The target was the beta subunit of glycine-tRNA ligase from Candidatus Pelagibacter sp., or possibly one domain of it. The site was a largely helical surface of mixed aromatic and charged residues, and the binder was an antibody Fv with a heavy chain (HC) and a light chain (LC).

Target sequence: MNNTTDPGLFINDYEKYLYTKILEIRKYFTSVNRDENYEKSLNILASSKKEIFDFFDNVIVNHEDESIKKNRLELLQMLCKTFDNYINFSSIESL

Starting design: VH: EVQLQQSGPELVQPGASVKISCKTSGYTFTQQVTHWVKQSHGKSLEWIGGILPALGITSYKQSFKDKATLTVDKSSSTAYMELNSLTSEDSAVYYCATRKLAYWGQGTLVTVSA VL: DILLTQSPAILSVSPGERVSFSCRASQSVGKYTHWFQQRINGSPRLLIEYTSNLVSGIPSRFSGSGSGTDFTLTINSVESEDIADYYCQQTDKALRTFGSGTKLEIK

Predicted starting complex, target first:
């Protein structure tokens, strides 16, 4: 795999939900039709607000176990990369 | 110590708007969802919505999307909820709370009188 | 939307008795059910998260159990300070809903 996030290290369901959503969005962006469907692309990105909201509501990124903490930071970096062209996540101060 | 201090009671006319404040301390406000909950007299609790200040992301229960507007002032660690077009059905106690609804403000009574 | 039904509406027990509060969901919510206590004139207080996890600082006489659609809050030996309304909540999806509540009275 080309990403560093290890789903085997998830101990919280909301980590899994966010990861699954990111993979779904990435799969869509490899689709032949994404450039022809700019409005749908924005709608799919907007649909992830629930998973992001729930993640920050239920997960503490700064976990005492360093491998879990690092994996959570890598998950958030994966999120930021996925949205780099559409939403500026560089202002996330909790990282 | 986690604290959420809400603005005081409001007595308002139908059709008006009200803005309730929730000043927070004792935790990293920008990194947590702030929730808002309604409790009408003698009735259960009803989730209104929440806001994540770091990203400005809001989530609303569908029935409140046109009634409530959630905002924050990050520099003062204060969350706000504005209720518009008030009717008697909006008379209730409104609470703010931290993520997972673990800590709650004291509540703000809003009374809409004819 | 997921409806949470709490029954009965009122429980009346003597001090020291074991009491159980019932919460039924209209569809499965997994283990994403939480319990709150609200004393008269007070704000809600989180007791149990994720069905059975006792929140830090909550007395050990409180416990939670259940899965799917049926959930129970139990007070092993009721004390007078437990006079309150009790609410279940589900958070399985973006729909965060509360139950109708059960009032606990002490005889």

Numbering is sequential along each chain, and residues without an HC or LC label belong to the target. In the starting model, the HC lay over F53, F56 and D57, while the LC reached D13, Y17, D57 and N58. Every structure and effect described here was computed, not measured. Each design was made from the running best and compared with it.

## Design 1: HC 31, HC 52, LC 93

The HC received Q to E at position 31 and L to F at position 52, and the LC K to G at position 93. The design was predicted to bind worse and could not be placed reliably. Of the original residues, only HC L52 in CDR-H2 had made substantial contact, against F56. A rigid ring may have fitted poorly there, though the substitutions were not separated.

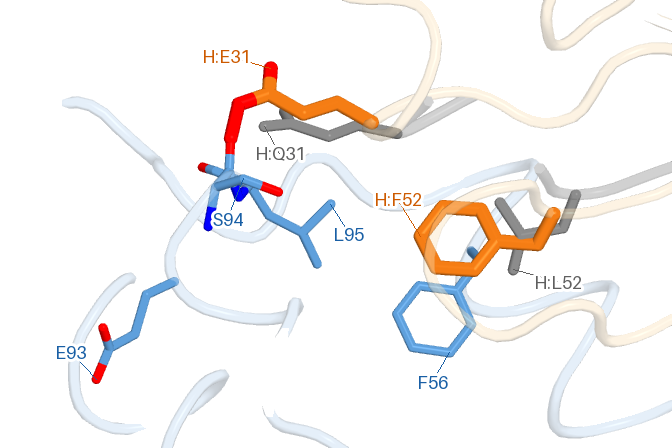
Q to E at HC 31 and L to F at HC 52 near F56, E93 and L95, with old side chains gray, new ones orange and target residues blue. In every panel, a dashed line is a polar contact in that particular model; the text counts only contacts that most of the models share.

## Design 2: HC 51, HC 59, LC 96

I to V at HC position 51 and S to G at HC position 59 accompanied R to K at LC position 96. Together they were expected to hurt, and no dependable pose emerged. HC S59 had rested against F53, and LC R96 had formed a salt bridge with D57. Glycine removes the side chain, while lysine keeps the charge but lacks arginine's broad hydrogen-bonding group; either could have mattered.

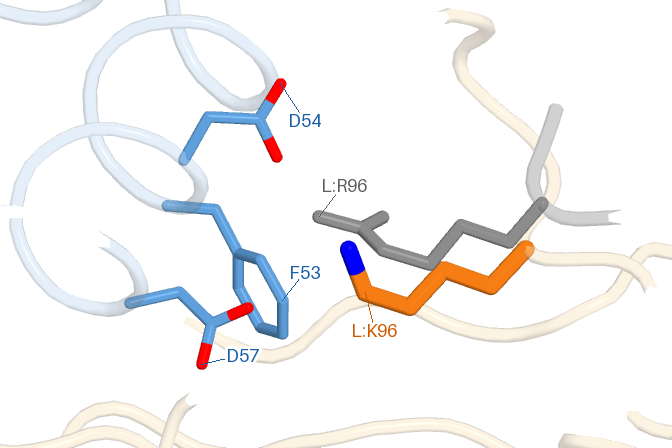
R to K at LC 96 beside F53, D54 and D57.

## Design 3: HC 52, HC 100

For L to W at HC position 52 with K to L at HC position 100, the predicted effect was negative. The new contacts could not be resolved. HC K100 had bonded to D57 through its backbone, which leucine retains, so crowding near F56 or the lost positive charge seemed likelier causes.

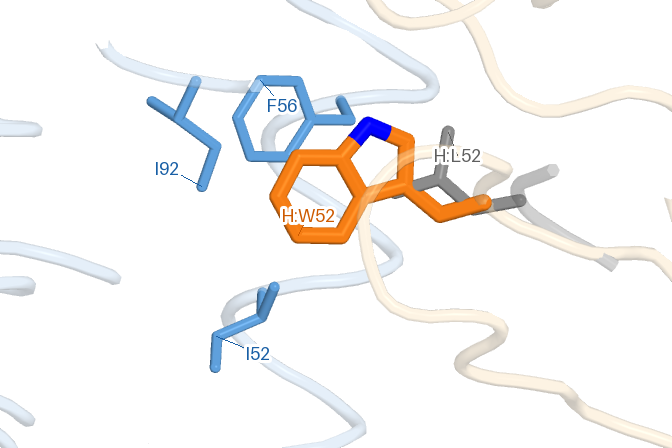
L to W at HC 52 near I52, F56 and I92.

## Design 4: HC 51, HC 52, HC 57

CDR-H2 took I to D at position 51, L to S at position 52 and I to A at position 57. Worse binding was predicted, with an uncertain pose. HC L52 had covered F56, and HC I57 had lain against K49, I52 and F53. Smaller or polar replacements probably left this hydrophobic patch poorly covered.

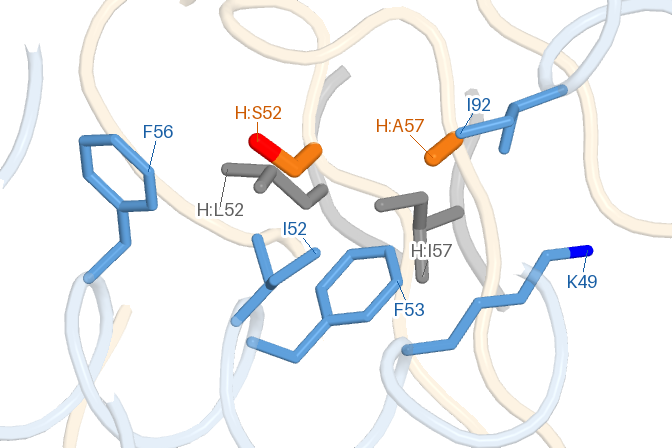
I to A at HC 57 and L to S at HC 52 near K49, I52, F53 and F56.

## Design 5: HC 33

A lone substitution, V to Y at HC position 33, was expected to hurt. The CDR-H1 valine had sat against F53 and D57, whereas the variant had no reliable placement. This central position may have lacked room for tyrosine.

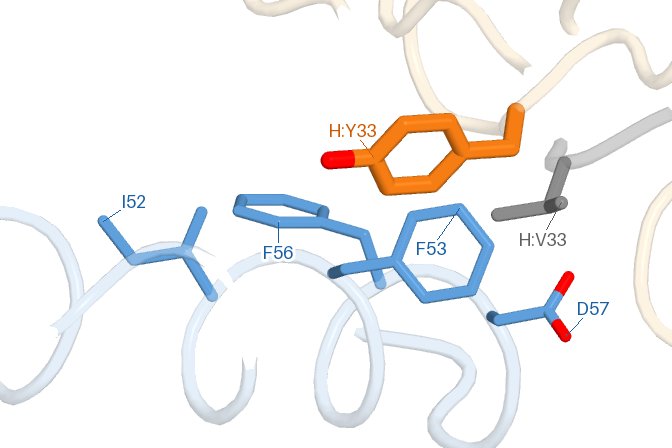
V to Y at HC 33 beside F53, F56 and D57.

## Design 6: HC 33, HC 99, LC 32

V to K at HC position 33, R to W at HC position 99 and Y to V at LC position 32 had a negative predicted effect. No trustworthy pose remained. Both HC residues had adjoined D57, where larger or newly charged groups might have been awkward. Valine also could not supply the hydrogen bonds from LC Y32 to D13 and Y17.

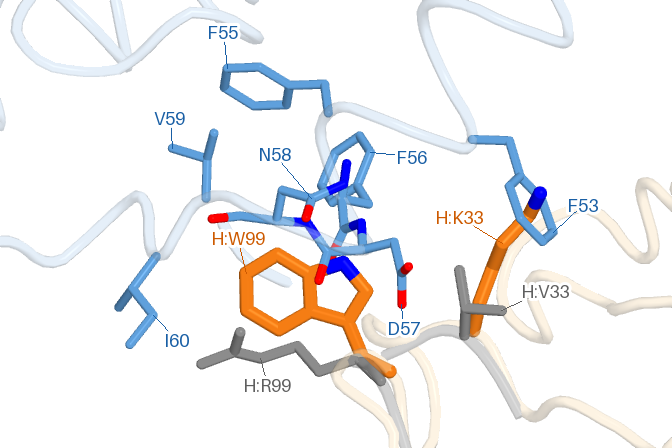
R to W at HC 99 and V to K at HC 33, laid onto the earlier pose near F53, F56, D57 and I60.

## Design 7: HC 51

With I to W at HC position 51, the Fv was predicted to bind worse, and its placement became unclear. The isoleucine had only grazed F53, so contacts did not explain the result. Tryptophan may have disturbed the base of CDR-H2.

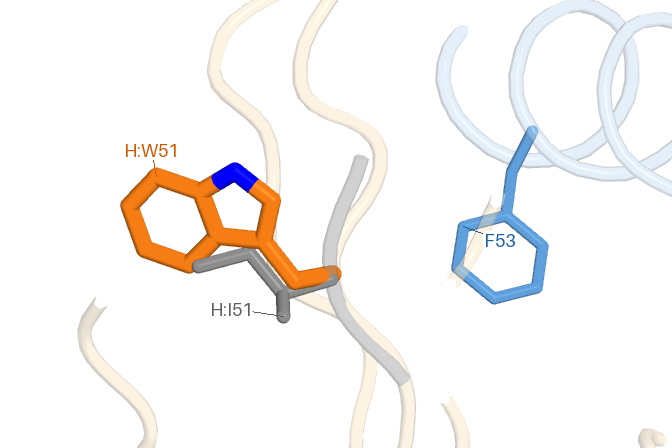
I to W at HC 51, laid onto the earlier pose near F53.

## Design 8: HC 54

A to L at HC position 54 was expected to help, and this design became the running best. Alanine had merely brushed S91, but leucine reached F56, and HC Q31 also settled against that ring. The longer nonpolar side chain probably buried more of the aromatic surface.

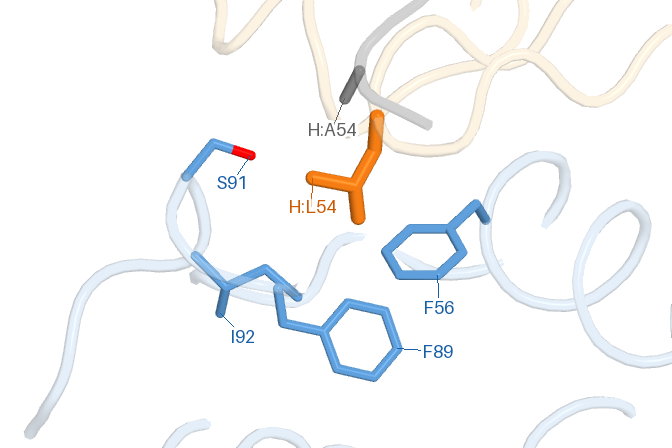
A to L at HC 54 near F56, F89, S91 and I92.

## Design 9: HC 31, HC 58, HC 99

The HC took Q to L at position 31, T to I at position 58 and R to I at position 99. The predicted effect was negative, and the pose shifted. HC L31 met I92 and L95 instead of F56, HC I58 made no consistent contact, and HC I99 only skimmed I60, where arginine had rested. HC V33 gained F56 and HC K100 gained I60, but HC L54 lost F56, possibly undoing its earlier benefit.

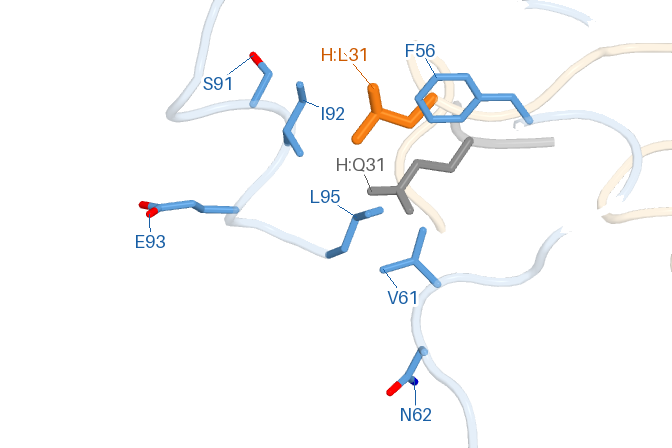
Q to L at HC 31 near F56, V61, I92 and L95.

## Design 10: HC 51, LC 32

Pairing I to L at HC position 51 with Y to W at LC position 32 was expected to hurt. The HC residue remained marginal to F53. In CDR-L1, tryptophan leaned on Y14 but lacked tyrosine's hydrogen bond to Y17, suggesting that the hydroxyl was useful, although the HC substitution may have contributed.

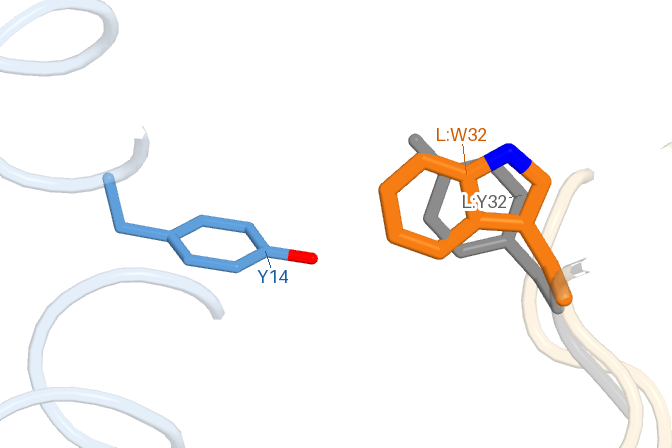
Y to W at LC 32 beside Y14, with the old binder laid onto the new pose.

## Design 11: HC 52, LC 96

After L to Y at HC position 52 and R to E at LC position 96, the design was predicted to bind far worse. No convincing pose was obtained. LC R96 in CDR-L3 had formed salt bridges with D54 and D57, which glutamate would be expected to repel. Tyrosine also replaced a leucine fitted against F56, so charge reversal was not the only possible cause.

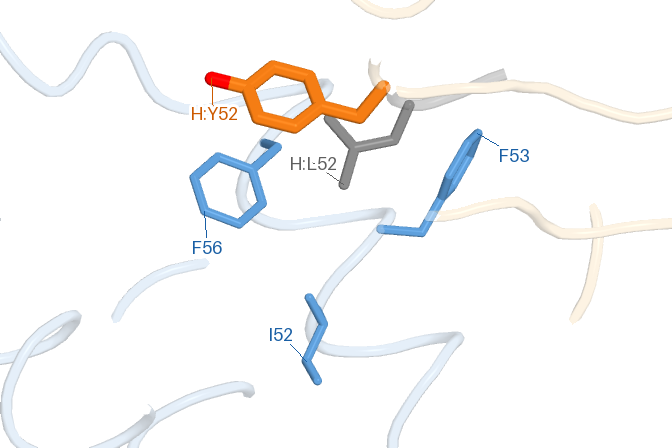
L to Y at HC 52 near I52, F53 and F56.

## Design 12: HC 55, HC 99, LC 91

L to F at HC position 55, R to S at HC position 99 and T to I at LC position 91 had a positive predicted effect, and all were carried forward. HC F55 kept the contact with F89 and added I52 and F56. In CDR-H3, HC S99 gave up I60, lay against D57 and hydrogen-bonded to the F56 backbone. LC I91 came only lightly into contact with Y14 and N58. HC Q32 reached I60, and HC K100 gained a main-chain hydrogen bond with the D57 backbone, perhaps because the smaller serine let the loop approach.

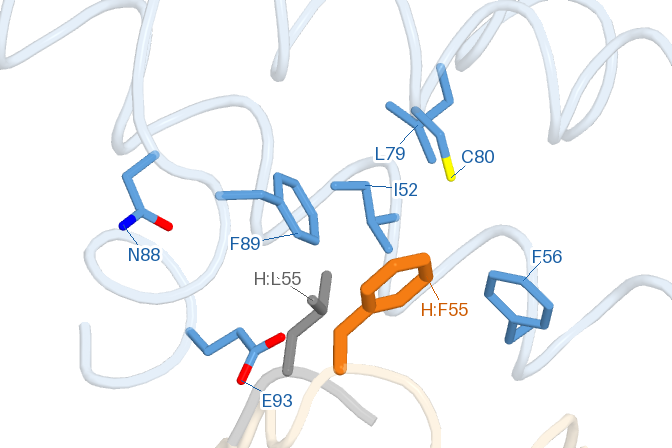
L to F at HC 55 among I52, F56, L79, C80 and F89.

## Design 13: HC 59, HC 99

S to Y at HC position 59 with S to D at HC position 99 was expected to hurt greatly. The complex could no longer be modelled with confidence. Aspartate would have put a negative charge next to D57, and tyrosine might have crowded F53, which the small HC S59 had touched.

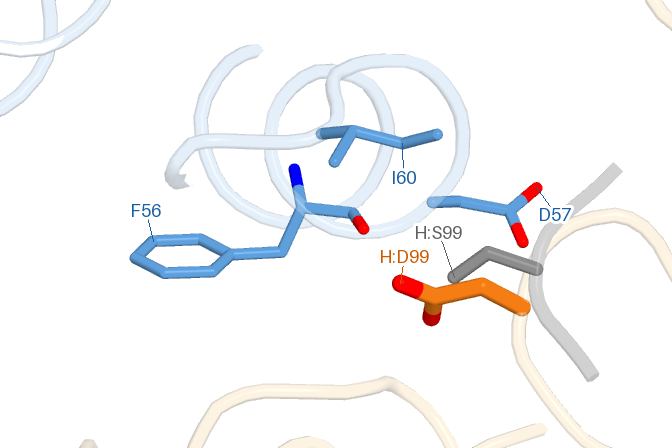
S to D at HC 99 near F56, D57 and I60.

## Design 14: HC 55

Reverting F to L at HC position 55 left predicted binding about the same, so the running best kept phenylalanine. Leucine retained I52 and F89 but lost F56, L79 and C80 as partners only where phenylalanine had reached them. The ring thus appeared dispensable, which pointed to HC S99, LC I91 or both for the gain in design 12.

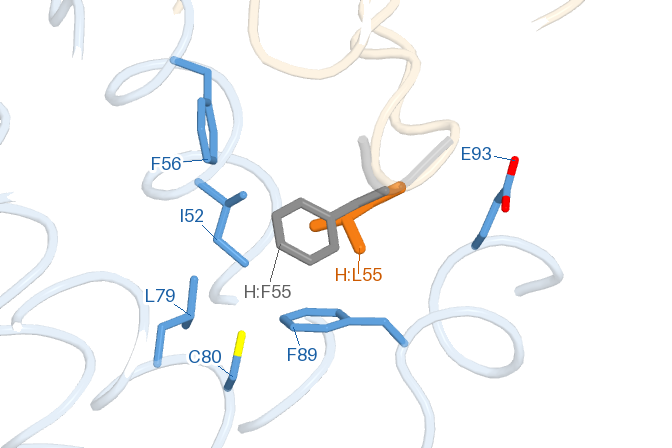
F to L at HC 55 among I52, F56 and F89.

## Design 15: HC 58, LC 92

The predicted effect of T to I at HC position 58 and D to F at LC position 92 was neutral, and neither was kept. HC T58 had been only weakly engaged with K49 and F53, and neither new side chain held a contact. LC R96 regained a salt bridge with D54, without evident benefit.

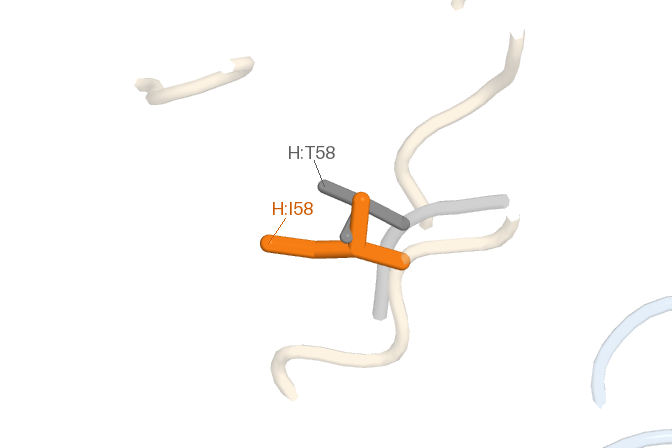
T to I at HC 58, with no target residue close enough to draw.

## Design 16: HC 31, LC 94

With Q to L at HC position 31 and A to L at LC position 94, the design was predicted to bind better and became the running best. HC L31 extended the contact with F56 to V61 and L76, unlike its placement in design 9. LC L94 reached K50 and F53, which alanine had not. HC V33 gained F56, HC H35 gained F53, and the HC T58 backbone bonded to K49, while HC I57 lost F53 and LC Y32 lost its bond to D13. Either leucine could have helped by burying nonpolar surface.

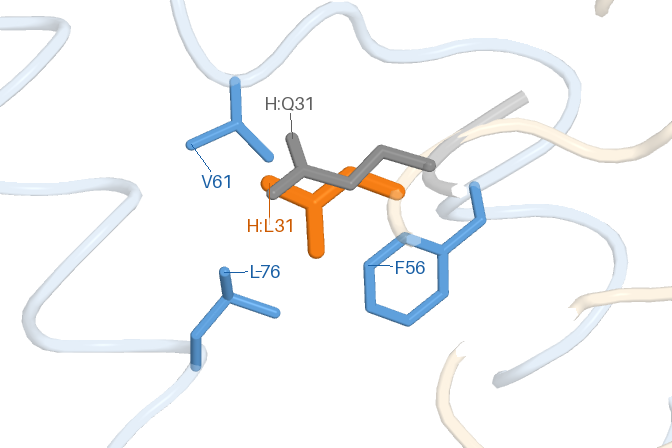
Q to L at HC 31 beside F56, V61 and L76.

## Design 17: HC 55, HC 99

F to I at HC position 55 and S to I at HC position 99 were expected to make little difference and were not retained. HC I55 kept F89 but lost I52, F56, L79 and C80. HC I99 exchanged serine's contacts with F56 and D57 for I60, which HC Q32 released. New hydrogen bonds from HC Q32 and HC V33 to the backbones of V59 and F56 may have compensated.

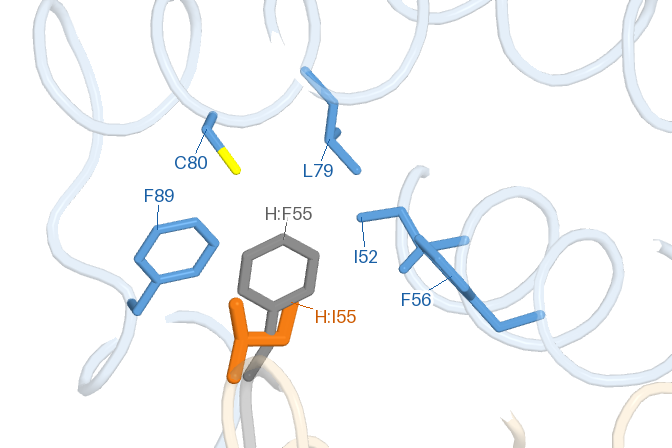
F to I at HC 55 among I52, F56, L79, C80 and F89.

## Design 18: HC 56, HC 57, HC 58

CDR-H2 received G to P at position 56, I to P at position 57 and T to A at position 58. Predicted binding was essentially unchanged, and the running best stood. HC P56, like glycine, only grazed E93, and HC P57 traded K49, I52 and F89 for I92 and E93. HC A58 kept the backbone bond to K49, which needs no particular side chain. The loss of contacts from HC Q32 to I60 and HC S59 to F53 was apparently tolerated.

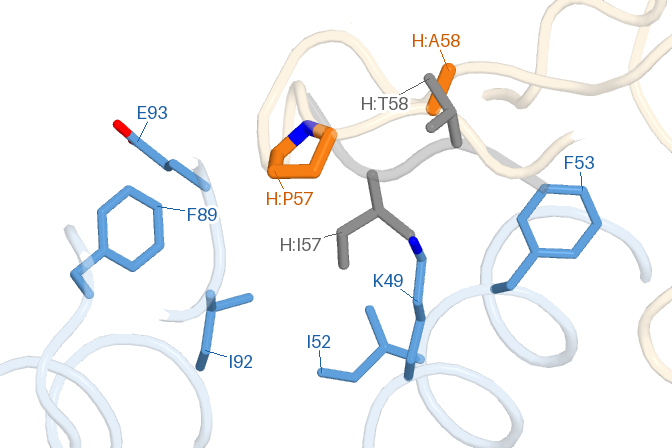
I to P at HC 57 and T to A at HC 58 near K49, I52, F89, I92 and E93.

## The final design and the target's preferences

Design 16 was the overall best and was predicted to bind far better than the start, with a moderately confident interface. It carried HC L31, HC L54, HC F55, HC S99, LC I91 and LC L94.

Final design: VH: EVQLQQSGPELVQPGASVKISCKTSGYTFTLQVTHWVKQSHGKSLEWIGGILPLFGITSYKQSFKDKATLTVDKSSSTAYMELNSLTSEDSAVYYCATSKLAYWGQGTLVTVSA VL: DILLTQSPAILSVSPGERVSFSCRASQSVGKYTHWFQQRINGSPRLLIEYTSNLVSGIPSRFSGSGSGTDFTLTINSVESEDIADYYCQQIDKLLRTFGSGTKLEIK

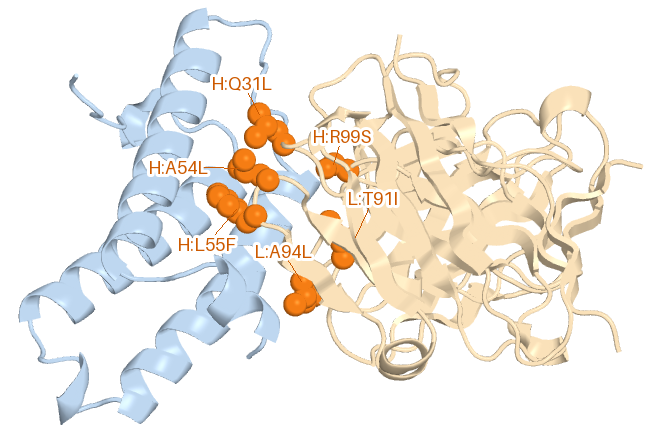
The final complex, with the target pale blue, the binder pale orange and side chains that differ from the start as orange spheres.

The predictions favored medium-sized nonpolar side chains around F53 and F56: valine at HC 33 and leucine at HC 31, HC 52, HC 54 and LC 94. Only the gain at HC 54 was isolated. HC 55 accepted phenylalanine, leucine or isoleucine against F89, and HC 56 to 58 tolerated change.

The polar part of the site favored arginine at LC 96 for D54 and D57, with HC H35 and the HC K100 backbone also bonding to D57. At HC 99, modest, uncharged serine or isoleucine appeared acceptable. LC Y32 and LC Y50 supplied hydrogen bonds to Y17 and N58.

The predictions disfavored tyrosine at HC 33 and tryptophan at HC 51. Combined substitutions also argued, less directly, against replacing HC L52 or LC Y32, and especially against acidic side chains at LC 96 or HC 99, beside D57.